Sequence edits in a minibinder designed against PqqD

The target is coenzyme PQQ synthesis protein D (PqqD) from Actinomycetes.

Target sequence: MKLRTTDITWREIDGDLIILDLTSSTYLTANASGAVLMKELTEERSSQELAQALVDAFGIDHDQAESDVRHFVQALNDSGLLETRNTA

Starting binder sequence: SYPFRLRLYERLESDEEIEEFRRLVKSILKDAGYSDEEVERYADRFVRNVEKNGGYPYIKVIQ

Backbone model:
């Protein structure tokens, strides 16, 4: 999975992200955990790689990291912020 | 660095807070390469969406 590269832009501020979706003129915020995941998703990543990034950055339990990744990815997908690639 | 983390989780209630948000949105759009006219137009839309949502930039934080 990977972030959409068109009509999206974002900036990190004090470890948090401000994400602008330009197609709908709406925005999202993400905390420090979401910032780590967004930076990873500038390249193609698996959910396992994303969970490991959270474990490495914050020392959280592996199962908690997988749950956080699932919720974060779902929120990105529901907002249309992921590249559409796994449907083919 | 901006102290916007607290502002963006809380209502933007004053004209000053709204202008800070507008300036931030403009800065991000300029970095993305939009024209001055586009920057103004998109920033106005983002500000209006915040105002329509009761001053909240987004109700849910993605974690």
């Amino acid at each position: 999975m990977k972030l959409r590269t068109t009509d999206i832009t974002w900036r990190e501020i004090d470890g948090d992200l401000i994400i602008l979706d330009l197609t709908s003129s709406t925005y999202l915020t993400a905390n420090a955990s979401g910032a780590v995941l967004m930076k990873e998703l500038t390249e193609e990543r698996s959910s396992q790689e994303l969970a490991q990034a959270l474990v490495d950055a914050f020392g959280i339990d592996h199962d908690q990291a997988e749950s956080d990744v699932r919720h974060f990815v779902q929120a990105l997908n529901d907002s249309g912020l992921l590249e559409t690639r796994n449907t083919a | 660095s901006y102290p916007f983390r607290l502002r963006l989780y809380e209502r933007l209630e004053s004209d000053e807070e709204i202008e800070e948000f507008r300036r931030l949105v403009k800065s991000i759009l300029k970095d993305a390469g939009y024209s001055d006219e586009e920057v103004e137009r998109y920033a106005d839309r983002f500000v209006r969406n915040v105002e329509k949502n009761g001053g909240y930039p987004y109700i849910k934080v993605i974690q």

All structures and outcomes below are computed predictions, and none rests on a binding measurement.

Mutant 1. There is reason to expect that F46->W/Y58->A weakens binding. In the starting design, binder F46 sits in helix 3 against target L20, L22, S25, T26 and Y27, while loop residue Y58 only grazes target Y27 and L28. The mutant cannot be placed reliably. Tryptophan may be too bulky for this site, although the two edits cannot be separated. The starting design remains the parent sequence.

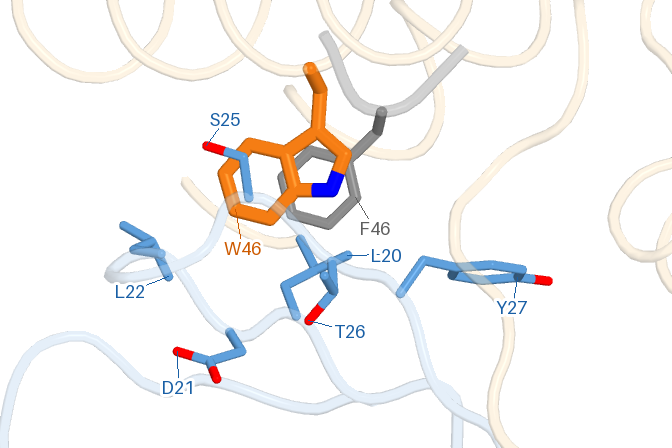
F46->W near target L20, L22 and Y27, with the old side chain in gray, the new one in orange and target residues in blue. Each close-up shows one of several predicted models, with close polar atoms joined by dashes; the description keeps to bonds found in a majority of the models.

Mutant 2. Computed against the parent sequence, Q63->N leaves binding essentially flat. The binder's terminal glutamine brushes target N31 and F72, and the shorter asparagine brushes N31 and D68. The salt bridge from binder R5 to target D16 disappears at no evident cost, as does the contact of binder I62 with target L28. The edit is not retained.

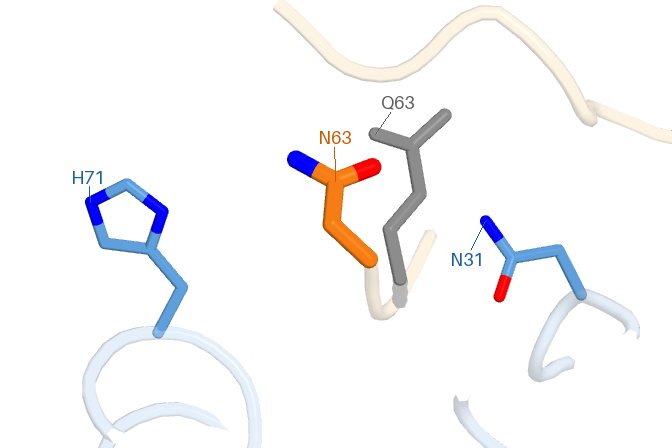
Q63->N beside target N31 and H71.

Mutant 3. With Y58->K/K60->L/I62->P, the binder is predicted to hold the target more firmly. The pose shifts, and backbone pairing with target T29 passes from binder position 62 to 58 and 60, both previously marginal contacts. Binder K58 also pairs with the target Y27 backbone, rests on L28 and hydrogen-bonds to S79. Binder L60 takes over the contacts of I62 with target L28 and A75, while P62 lies against target S33, D68 and F72. The C-terminal loop thus runs along a target strand, plausibly gaining from both backbone pairing and leucine burial. All three edits enter the parent sequence.

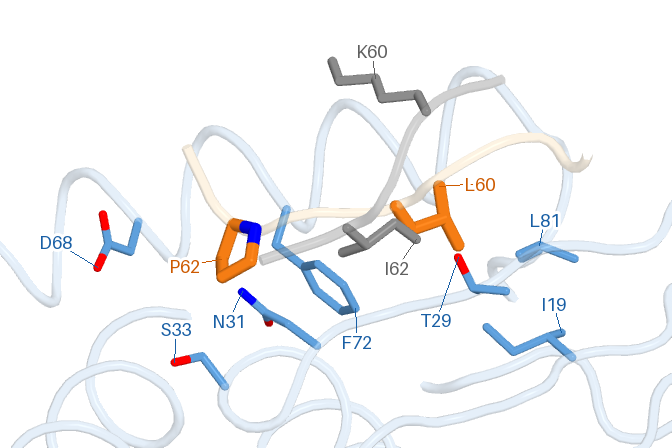
I62->P and K60->L near target T29, S33, D68 and F72, with the old binder laid onto the new pose.

Mutant 4. The predicted consequence of L8->A/F46->Y is weakened binding. In binder helix 1, alanine loses the contact that L8 makes with target I18. Binder Y46 keeps the phenylalanine's neighbors and adds hydrogen bonds to the backbone of target D21 and T26, but binder K58 stops pairing with target T29. The new bonds may not repay the burial of a hydroxyl, or the lost contacts may dominate. Both edits are discarded.

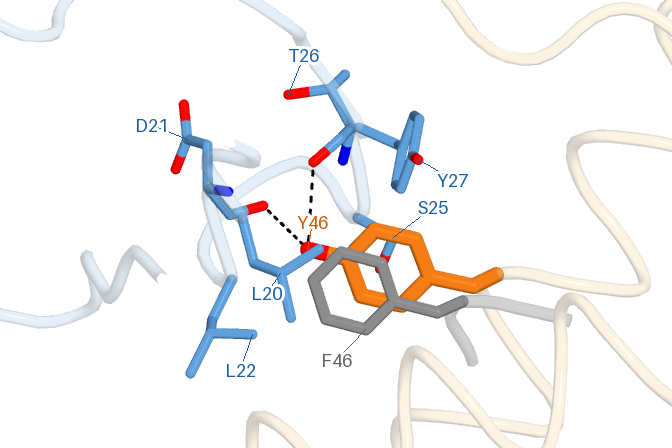
F46->Y among target L20, D21, L22 and T26.

Mutant 5. As far as binding goes, S27->T/L29->R is predicted to be strongly detrimental. In the parent sequence, helix 2 residue S27 hydrogen-bonds to target R11, and its neighbor L29 covers target L20 and L22. The mutant yields no dependable binding mode. A charged arginine is a poor partner for two leucines and is the likelier cause, though threonine could also disturb the helix. Neither edit is kept.

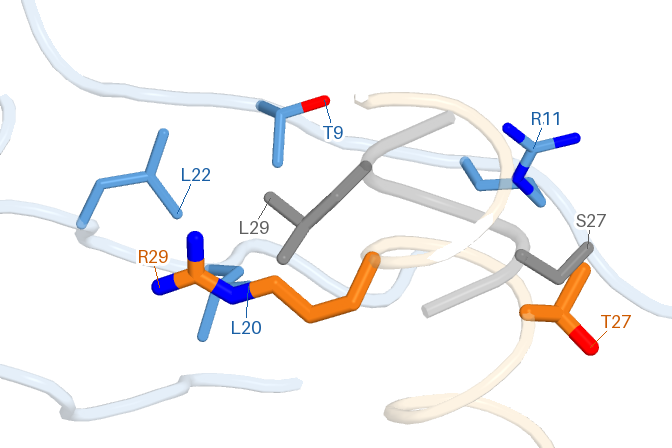
L29->R and S27->T with target T9, R11, L20 and L22.

Mutant 6. V25->A can be expected to make binding neither stronger nor weaker. Binder V25, in helix 2, rests on target L20, which alanine hardly reaches. Binder I28 gains a contact with target T9, and binder F46 loses one with target Y27. Other binder side chains still cover the target leucine, which may explain the tolerance. The parent sequence is unchanged.

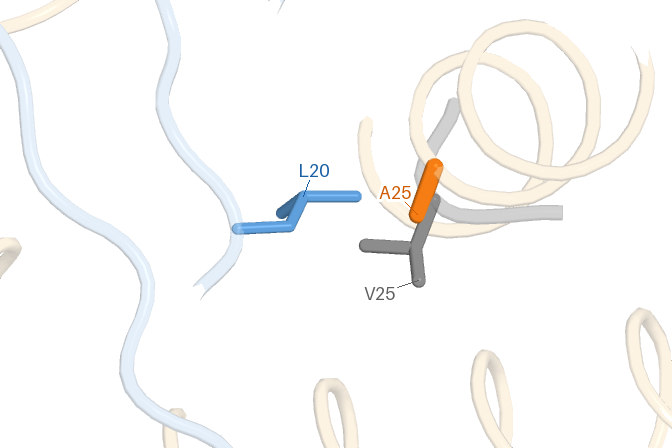
V25->A opposite target L20.

Mutant 7. Compared with the parent sequence, L8->V/F46->N/N49->F has a strongly negative computed effect on binding. The edits shorten the binder leucine that meets target I18, put a polar amide against target L20 and L22, and replace binder N49, which hydrogen-bonds to the target S25 backbone. No reliable complex emerges. Swapping polar and nonpolar character at two helix 3 sites probably mismatches both, but no edit can be singled out. All are dropped.

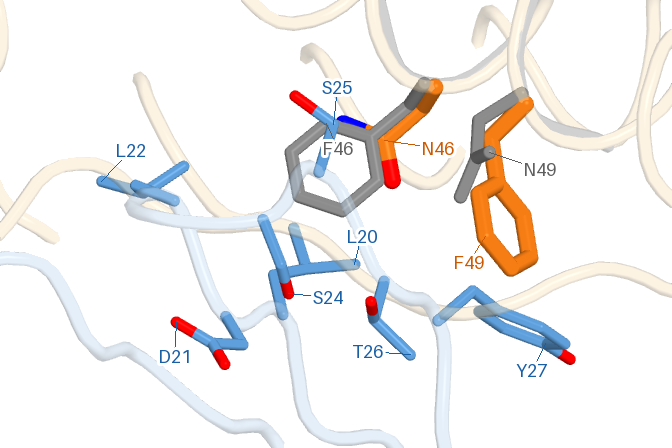
F46->N and N49->F near target L20, L22 and S25, with the mutant laid onto the earlier design's pose.

Mutant 8. With F46->I/Q63->N, the modelled binder grips the target more firmly. Binder I46 retains only target L20 and S25 from the phenylalanine's wider footprint, and N63 gives up the glutamine's faint contacts with target D68 and H71. The contacts do not explain the gain, although a compact hydrophobic residue may seat helix 3 better. The neutral result of mutant 2 points toward position 46, but comes from a different background. Both edits are carried forward.

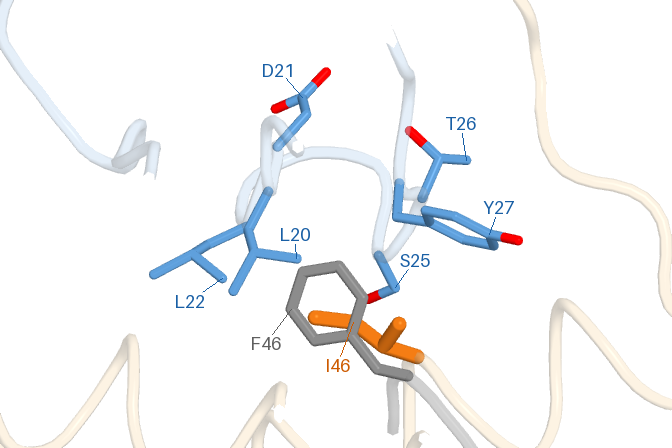
F46->I facing target L20, L22, S25 and Y27.

Mutant 9. F4->Y/I46->M/P62->L results in weaker predicted binding. Binder Y4, like F4, only skims target N31, and now S33 as well. Binder M46 adds target L22 to the contacts of isoleucine. Binder L62 settles on target S33 and F72, whereas the proline in this parent sequence merely brushes N31. The added contacts do not account for the decline, which may reflect greater flexibility at 46 and 62. The edits are discarded.

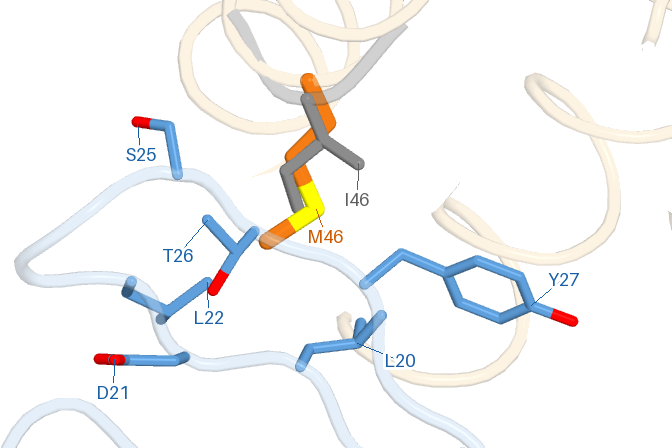
I46->M beside target L20, L22 and S25.

Mutant 10. For binding, V61->N is predicted to be beneficial. Binder V61, in the C-terminal loop, has no lasting target contact, whereas asparagine lies against target N31 and hydrogen-bonds to its backbone. The adjacent binder P62 now rests on target S33, G34 and F72. The amide appears to fasten the loop to a polar site that valine cannot use. This edit joins the parent sequence.

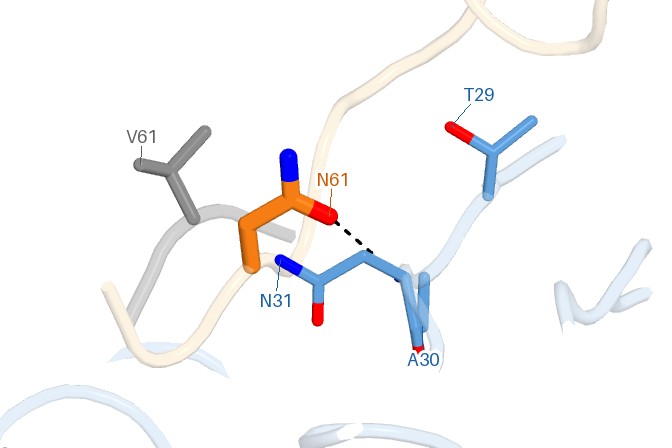
V61->N alongside target T29, A30 and N31.

Mutant 11. There is reason to expect weaker binding from K58->L/P62->Y. The pose moves, and the binder loop slips by two residues, so that Y56 inherits the pairing of K58 with target Y27 and T29. Binder L58 pairs with target T29 and N31 and reaches F72 and L76, losing the lysine's bond to S79. Binder Y62 leaves the proline's site on target G34, L37 and F72 for L54, F58 and I60, and hydrogen-bonds to target D68. Binder L8, Y9 and L24 also lose contacts, suggesting that the new register suits the helices less well. Neither edit is retained.

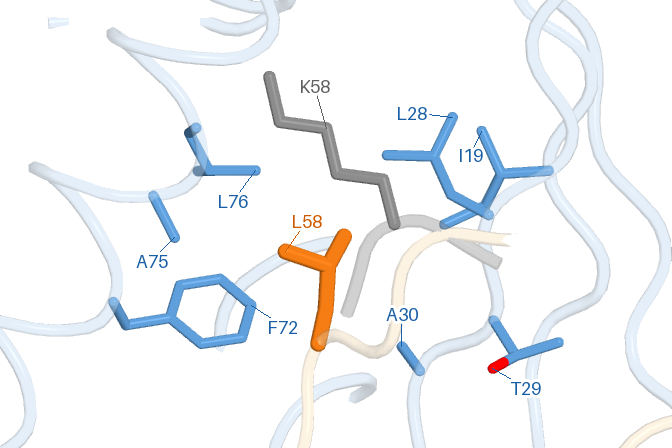
K58->L near target L28, A30, F72 and L76, with the old binder laid onto the new pose.

Mutant 12. Relative to the parent sequence, the computed effect of Y42->N/E51->L on binding is positive. Both positions lie in binder helix 3. N42 touches target L22 as the tyrosine does, and neither glutamate nor leucine at 51 engages the target steadily. The contacts leave the improvement unexplained, and an effect on the binder's own fold is possible. Both edits are adopted.

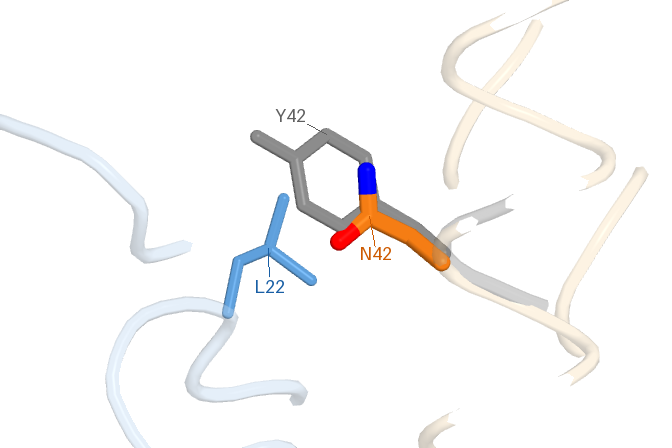
Y42->N next to target L22.

Mutant 13. With D15->P/V47->I, the binder is expected to hold the target about as firmly. These binder positions, in helices 2 and 3, lack steady target contacts before and after. Binder N49 gains a hydrogen bond to the target S24 backbone, while binder L8 and Y9 lose theirs to target Y27 and D16, with little net effect. The parent sequence stands.

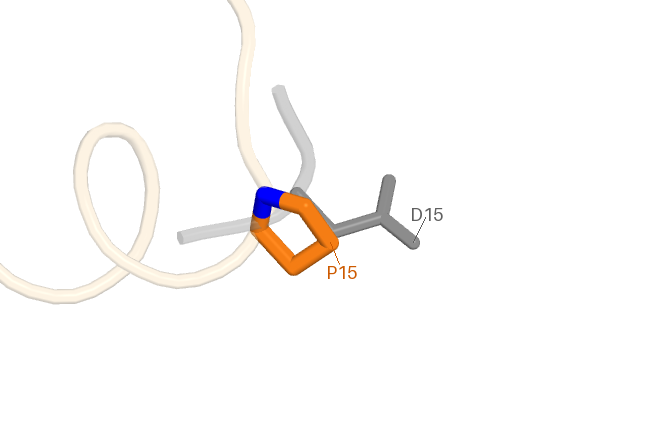
D15->P, with no target residue close enough to be drawn.

Mutant 14. The modelled consequence of Y2->F is preserved binding. Neither ring makes a persistent target contact from the binder's N-terminal loop, so the hydroxyl presumably has no interface role. The edit is not carried forward.

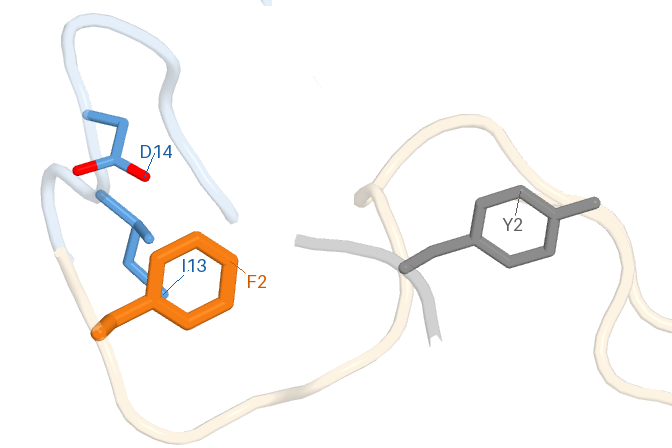
Y2->F near target I13 and D14, with the old binder laid onto the new pose.

Mutant 15. In terms of predicted binding, K58->V is neutral. Binder V58 keeps the backbone pairing with target Y27 and T29 and the contact with L28, and trades the hydrogen bond to S79 for a contact with T26. Valine suits an extended backbone, and the result suggests that pairing matters more here than charge. The parent sequence keeps lysine.

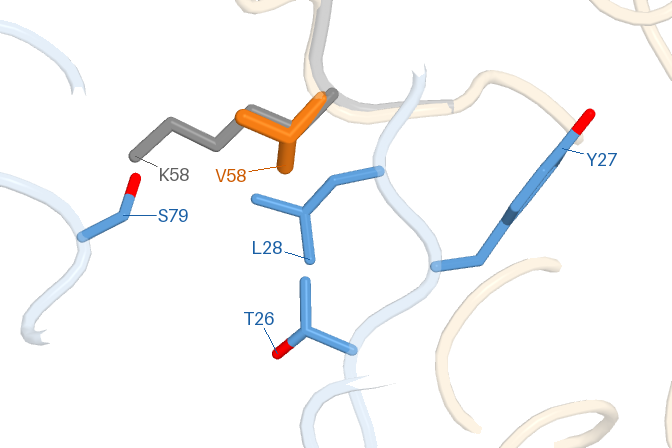
K58->V among target T26, Y27, L28 and S79.

Mutant 16. P57->V is expected to make binding much weaker. Binder P57 lies against target Y27 and T29, whereas valine touches only Y27. Binder L8 and Y9 also lose contacts with target Y27 and D16, though similar losses are tolerated in mutant 13. The proline ring probably both fits this surface and shapes the loop just ahead of the paired segment. The edit is discarded.

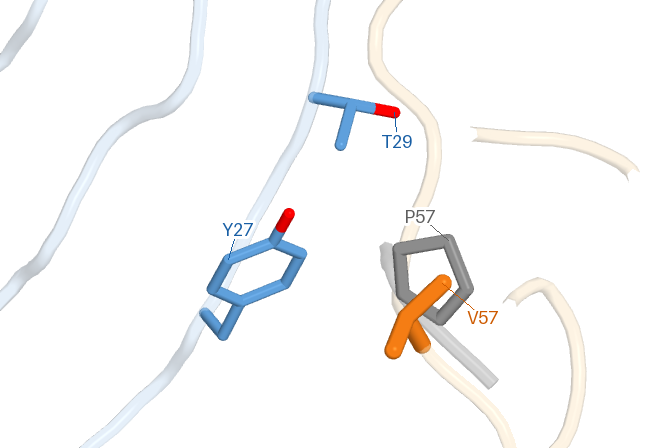
P57->V against target Y27 and T29.

Mutant 17. Computed against the parent sequence, L8->K/K30->R makes little difference to binding. Binder L8 forms a backbone hydrogen bond with target Y27, while K8 instead lies against target D16, which binder Y9 releases. Lysine beside an acidic residue may offset these losses. Binder position 30, in helix 2, has no steady target contact with either side chain. Neither edit is kept.

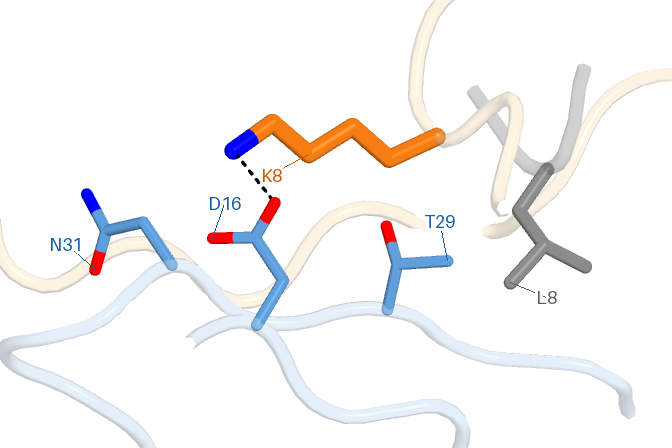
L8->K near target D16, T29 and N31, with the old binder laid onto the new pose.

The best design overall is mutant 12, which carries Y42->N/F46->I/E51->L/Y58->K/K60->L/V61->N/I62->P/Q63->N. It has a confidently modelled interface and far better predicted binding than the starting design.

Final binder sequence: SYPFRLRLYERLESDEEIEEFRRLVKSILKDAGYSDEEVERNADRIVRNVLKNGGYPKILNPN

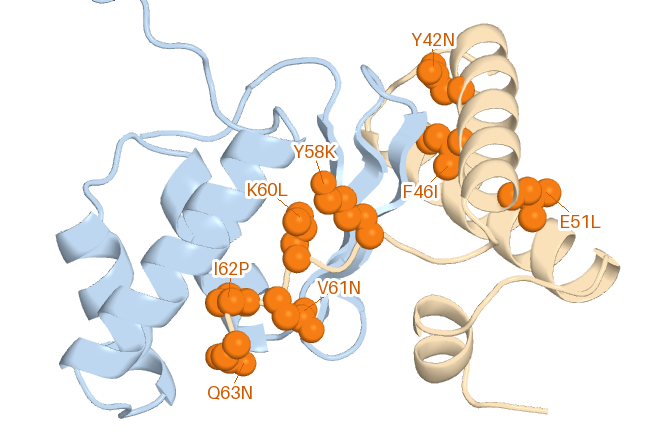
The whole final complex, with the target in pale blue, the binder in pale orange and side chains that differ from the start as orange spheres.

The predictions favor a binder that covers the target's strands with helices and runs an extended loop along target Y27 to N31. Nonpolar binder residues L24, I28, L29 and I46 cover the patch formed by target I13, I18, L20 and L22, and binder F21 meets target Y27. Polar groups line the rim, with binder S27 and D31 engaging target R11, and binder N49 bonding to the target S25 backbone.

In the loop, single edits most clearly support proline at binder position 57 and asparagine at 61. Position 58 supplies backbone pairing and accepts lysine or valine. The favored arrangement continues with binder L60 on target L28 and A75, a compact P62 against the target helices, and N63 hydrogen-bonded to target N31, S33 and D68.

The models disfavor replacing binder P57 with valine. On the less certain evidence of combined edits, they also disfavor charge at 29, tryptophan or polar groups at 46, larger residues at 62, and changes that shift the loop from its final register. Additional contacts alone do not ensure better predicted binding.